Minibinder swaps against a bacterial Sel1 repeat protein

A tryptophan, set in a helix just ahead of a glutamate and a lysine, marked one edge of the binding site on this bacterial Sel1 repeat family protein. The site was mostly helical and mixed aromatic side chains with polar and charged ones. All structures and binding effects below were predicted by computation, and none was measured.

Target sequence: MTEDDFLKTMDGDAPPSEWSLPLQALWWDGKGDWEKAHSCAQDASDSDGSWVHAYLHRVEGDLGNAGYWYRRAGKPAHSGALQQEWREIVGHLLAQS

Starting binder, 66 residues: SEAAEEAADLVPSPASDELMARLNAELSRELKRIRARQGKVSREEYRRVYRRIKRRLRREMRAAAQ

Modelled complex:
Amino acid sequence: MTEDDFLKTMDGDAPPSEWSLPLQALWWDGKGDWEKAHSCAQDASDSDGSWVHAYLHRVEGDLGNAGYWYRRAGKPAHSGALQQEWREIVGHLLAQS
Amino acid sequence: SEAAEEAADLVPSPASDELMARLNAELSRELKRIRARQGKVSREEYRRVYRRIKRRLRREMRAAAQ
């Protein structure tokens, strides 16, 4: 699936339930629903879920908890624009499919 | 200062990591209960629950360290 295909799904009301939880979380964040995005990330148990979780705490402004999740993801803390990191994570997750 | 506190939150430590692990576990359970009751959690309600759990856990961990 391309990034354009991913973006087209956002005309709908919910992400496909067969998608990985990290990808569903970024879908909800892209729709502006931080709470559902965070819920999906909390249910993910892999390093991709940890990266999304870290990003979502940056969105909320909780850099201490974000740092915890970056360490669990095995990544340095991101300090760039939030939308830039969102695109990086989406691109990473789509490349794995 | 607020800036100093934010900078301290960025410094990893075993105590900080333990606090965050416990906080995130309790937060997940509490947010699920709230969402089951009312469908969604407002940003203000999220912050209130987060602060309450974090303060309590800090007290418990300090008491257990004595």

In the starting model, the binder's second helix ran from the target's N65, Y68 and R71 toward its D43, while the third helix met its W34, H38, E60 and D62. Each mutant carried one swap in the template, meaning the best design up to that point.

1. L31->Q replaced a leucine in the binder's second helix that only grazed the target's H38 and Q42. The swap was expected to weaken binding. The mutant could not be placed on the target with confidence. Since leucine contributed so little direct contact, its hydrophobic side chain may have supported the binder's own fold.

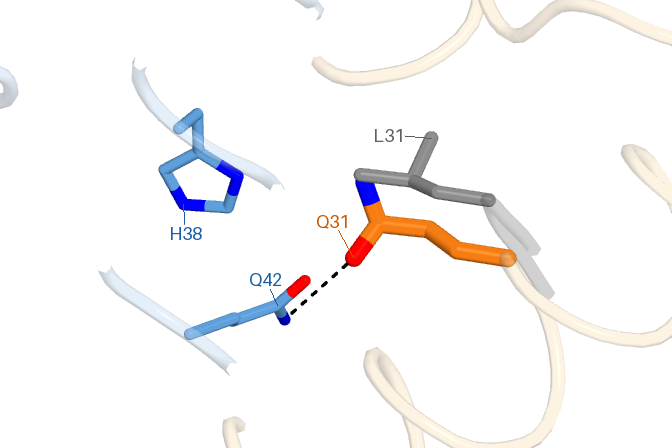
L31->Q near the target's H38 and Q42, with the old side chain in gray, the new one in orange and target residues in blue. Only one of the repeated predictions is pictured each time, with dashes for its possible hydrogen bonds; the text follows the consensus of the predictions, so the two can differ.

2. K40->R changed a binder loop lysine that had no consistent contact with the target. In the modelled complex, this was an affinity-enhancing change. The arginine formed salt bridges with the target's D33 and E35, despite the like charge of its K36 nearby, and the binder's R47 gained packing against the target's E60. Arginine's longer reach and broad charged tip probably suited the acidic pair. This mutant became the template.

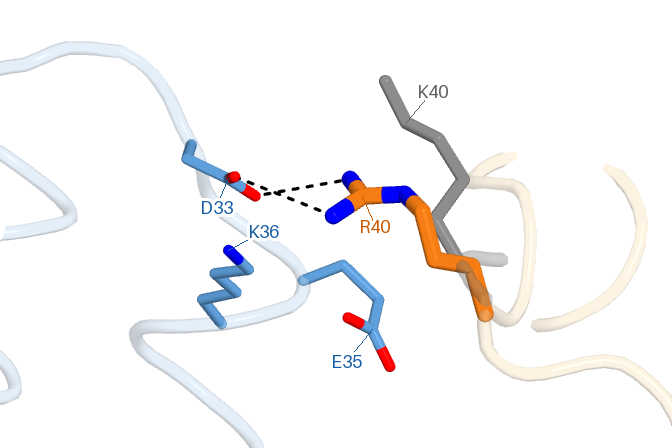
K40->R with the target's D33, E35 and K36.

3. A21->G removed a methyl group in the second helix that rested against the target's Y68. Predicted affinity seemed about the same as the template's. Glycine scarcely reached the ring, and the binder's R47 lost its packing on the target's E60, so neither contact appeared essential. The template kept alanine.

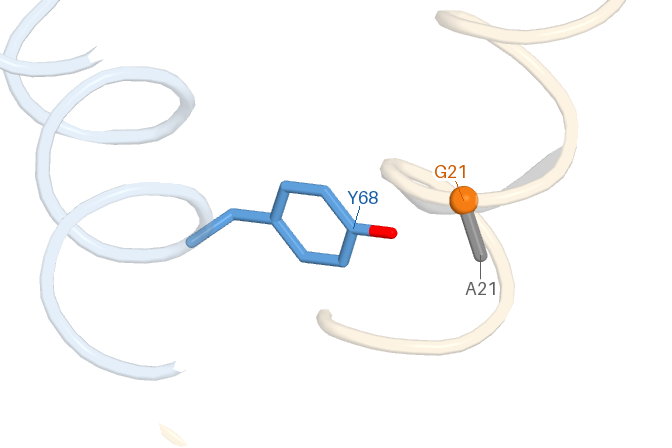
A21->G beside the target's Y68.

4. R35->E reversed a charge in the second helix. In the template, this arginine formed a salt bridge with the target's E35, lay against its S39 and hydrogen-bonded to its Q42. Weaker binding was expected. The glutamate made only a hydrogen bond to the target's S39, and a new backbone hydrogen bond between the binder's R43 and the target's E35 did not compensate. Losing the arginine's polar contacts was the likely cost.

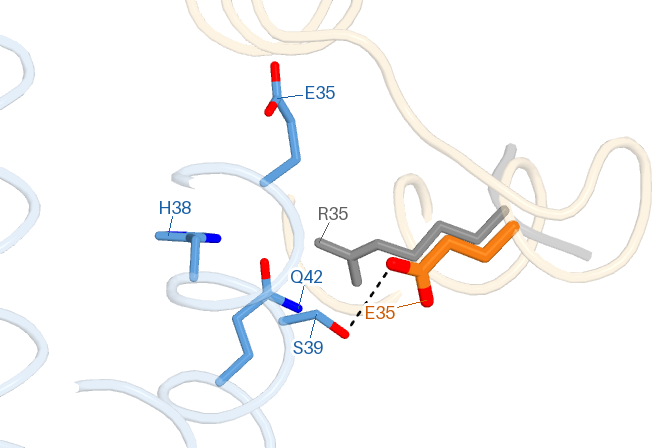
R35->E with the target's E35, H38, S39 and Q42.

5. R35->S put a small, neutral side chain in place of the same arginine, which spanned the target's E35, S39 and Q42. This was computed to be an affinity-reducing change. Serine made no lasting contact, and the binder's R40 lost its salt bridges to the target's D33 and E35. Because an uncharged residue also fared worse, repulsion alone seemed unlikely to explain the cost of replacing R35.

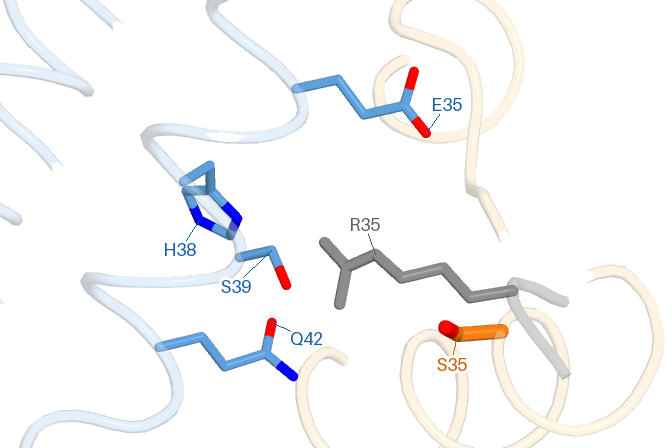
R35->S with the target's E35, H38, S39 and Q42.

6. P12->Y exchanged a binder loop proline that leaned on the target's R71. The mutant's predicted affinity appeared to match the template's. Tyrosine leaned on the same arginine and found no further partner, which suggested that either ring could provide this contact. Proline stayed.

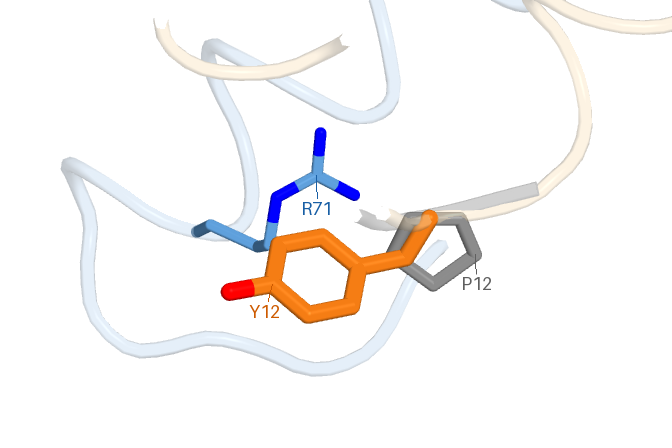
P12->Y beside the target's R71.

7. N24->M replaced an asparagine in the second helix that hydrogen-bonded to the target's N65 and sat against its W69. The swap was expected to weaken binding greatly. Modelling gave no reliable bound arrangement. Methionine is longer and lacks the amide, so it probably gave up the hydrogen bond and may also have crowded the site.

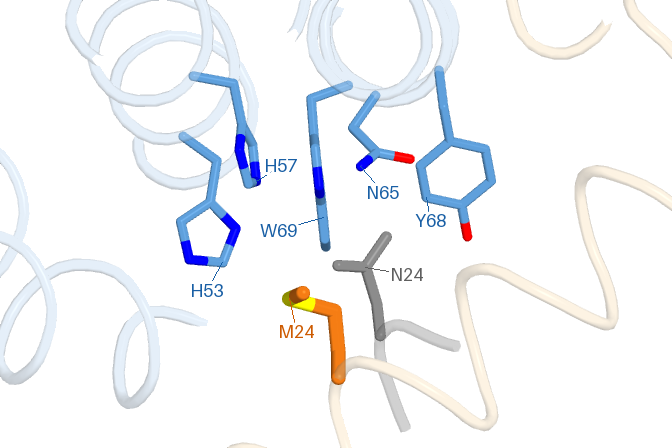
N24->M among the target's H53, H57, N65, Y68 and W69.

8. M20->F changed a methionine in the second helix that lay across the target's N65 and Y68. For the modelled complex, this was a strongly affinity-enhancing change. Phenylalanine kept those contacts and also covered the target's G64. Further along the helix, the binder's S28 gained hydrogen bonding to the target's Q42, and its K32 packed against that glutamine. The binder's R40 lost its salt bridge to the target's E35, and its R43 and R47 lost packing on the target's E60. The flat, rigid ring probably fitted the surface left open by glycine and seated the helix better. The new template carried both K40->R and M20->F.

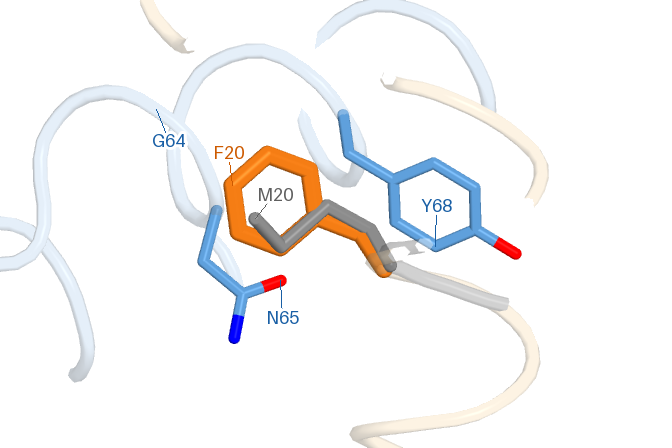
M20->F against the target's G64, N65 and Y68.

9. S16->Y enlarged a serine near the start of the second helix that just brushed the target's R71. Predicted affinity seemed much lower than the template's. Tyrosine found no stable partner, and the binder's S28 and K32 lost their hold on the target's Q42, although its R40 regained the salt bridge to the target's E35. The bulky ring may have shifted the helix.

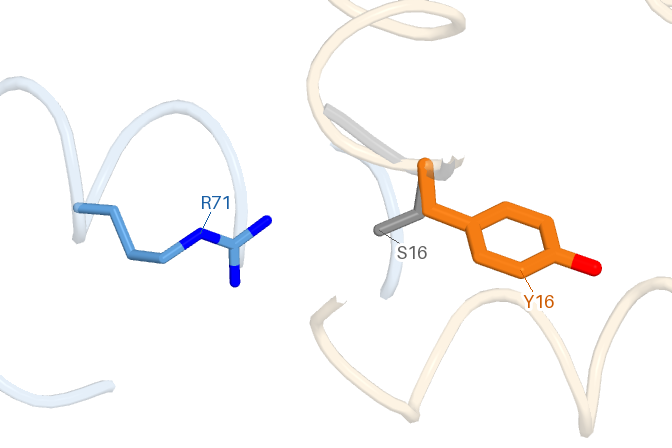
S16->Y near the target's R71.

10. Y46->H altered a tyrosine in the third helix that nestled against the target's W34, H38 and E60. Binding was expected to weaken. Histidine still met the target's W34 and H38 and added packing and a hydrogen bond with its E35, but no longer reached its E60. The binder's S28 and K32 also left the target's Q42. The larger ring seemed to fill this patch better, and a new hydrogen bond did not make up the difference.

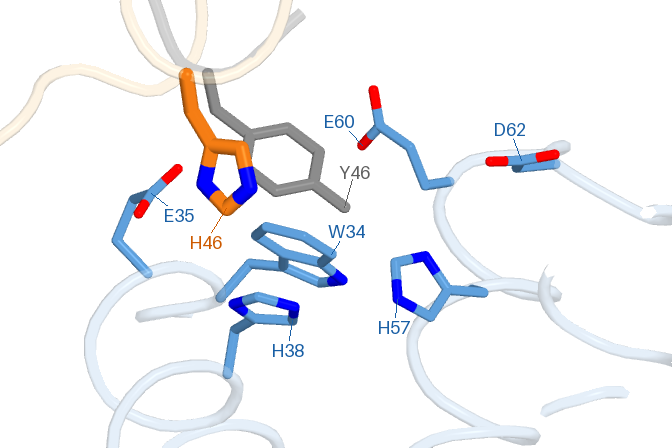
Y46->H with the target's W34, E35, H38, H57, E60 and D62.

11. S28->D replaced a serine in the second helix that packed against the target's Q42 and made side-chain and backbone hydrogen bonds with it. The model treated this as a roughly affinity-neutral change. Aspartate retained hydrogen bonding to the glutamine, which was apparently enough. The template kept serine.

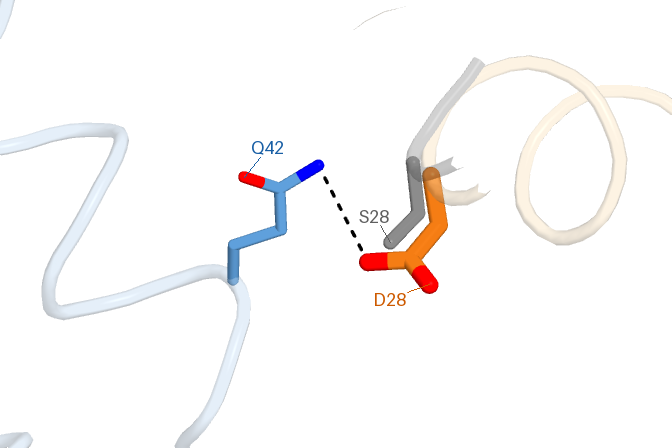
S28->D beside the target's Q42.

12. R35->L put a hydrophobic residue in place of the arginine that engaged the target's E35, S39 and Q42. Computed affinity appeared lower than the template's. Leucine had no persistent contact. The binder's L31 gained packing on the target's Q42, but its K32, R40 and Y46 each lost some packing. A nonpolar side chain apparently could not stand in for arginine's charge and hydrogen bonding.

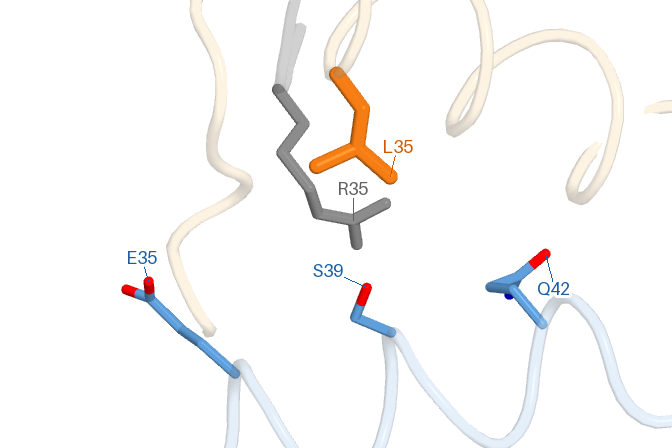
R35->L with the target's E35, S39 and Q42.

13. S13->T added a methyl group to a binder loop serine with no regular target contact. The swap was expected to leave binding about as it was. Threonine also stayed clear of the target, as might be anticipated for a conservative change away from the interface. Serine was retained.

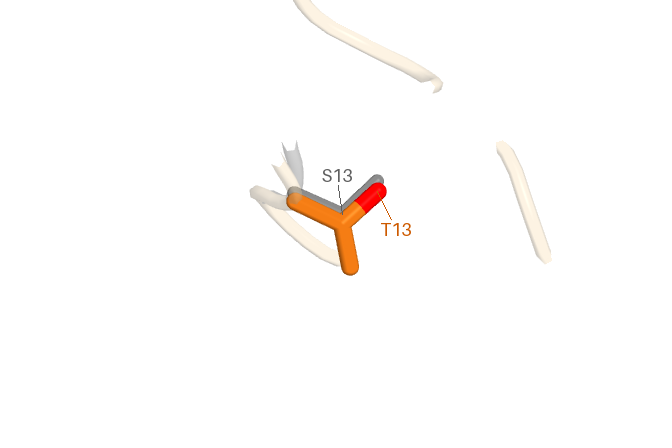
S13->T, with no target residue close enough to be drawn.

14. L31->N changed the second-helix leucine, which in this template only skimmed the target's Q42. In the predicted complex, it was a strongly affinity-reducing change. Asparagine skimmed the same residue, while the binder's K32 and Y46 lost packing on the target's Q42 and E60, respectively. Both amides tried here fared worse, which pointed to a structural role for leucine, though the target contacts alone did not explain so large a drop.

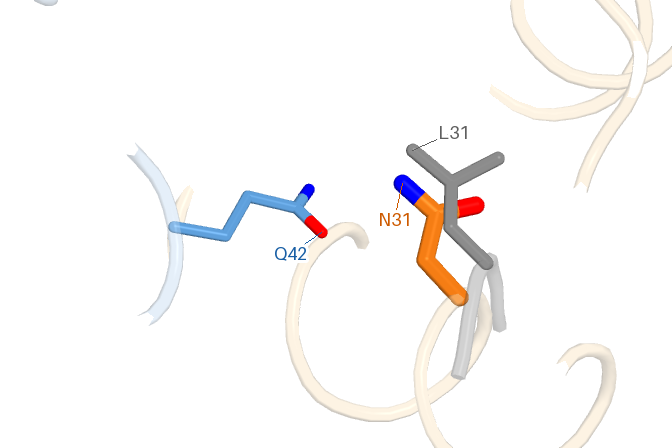
L31->N near the target's Q42.

15. R35->Y substituted an aromatic ring for the arginine lying across the target's E35, S39 and Q42. The modelled affinity seemed lower than the template's. Tyrosine made only glancing contact with the target's E35 and S39, and the binder's S28 and K32 loosened their grip on its Q42. All the replacements at this position lacked the salt bridge and the hydrogen bond to the target's Q42, the likeliest shared cause.

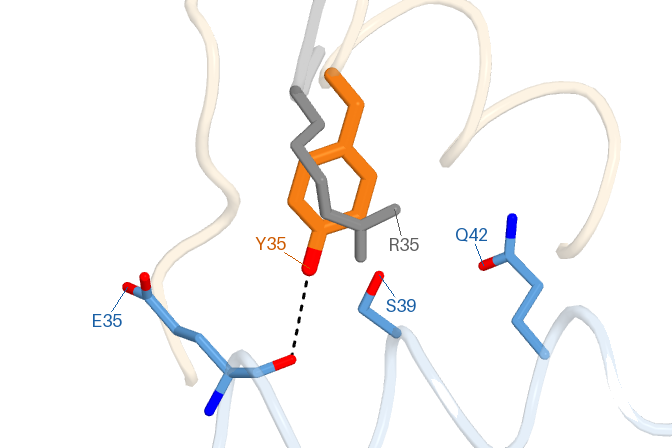
R35->Y with the target's E35, S39 and Q42.

16. L23->F enlarged a leucine in the second helix that had only marginal contact with the target's N65. Much weaker binding was expected. Phenylalanine did pack against that asparagine, but the binder's L10 left the target's L63, its P12 moved from the target's R71 to G64, and its Y46 lost the target's E60. The extra bulk probably displaced its neighbors, costing more than the new contact supplied.

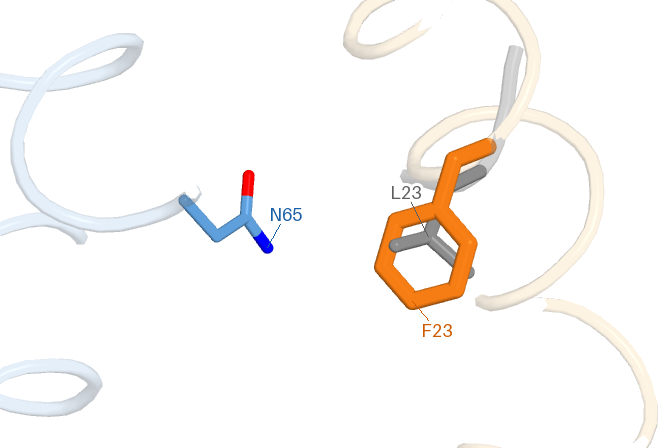
L23->F beside the target's N65.

The best design overall carried K40->R and M20->F, and was predicted to bind far better than the starting binder, with a confidently modelled interface.

Final binder: SEAAEEAADLVPSPASDELFARLNAELSRELKRIRARQGRVSREEYRRVYRRIKRRLRREMRAAAQ

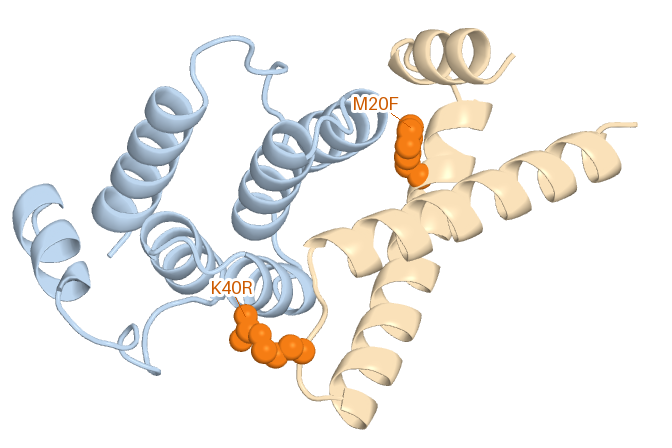
The whole final complex, with the target in pale blue, the binder in pale orange and the side chains that differ from the start as orange spheres.

On this target, the predictions favored a binder with an aromatic ring at position 20 over the target's G64, N65 and Y68, and asparagine at 24 to meet its N65 and W69. They favored binder arginines at 35, facing the target's E35 and Q42, and at 40, facing its D33. Tyrosine was preferred to histidine at binder position 46, against the target's W34, H38 and E60, while either serine or aspartate at 28 could hydrogen-bond to its Q42. The binder's D17 paired with the target's R71, its K32 with the target's D43, and its R43 and R47 with the target's E60, though these salt bridges were never tested by a swap.

Binder positions 12, 13 and 21 tolerated the swaps tried. The predictions argued against replacing the binder's N24 or R35, putting a polar amide at 31, or adding aromatic bulk at 16 or 23, three positions where light contact with the target did not mean freedom to change.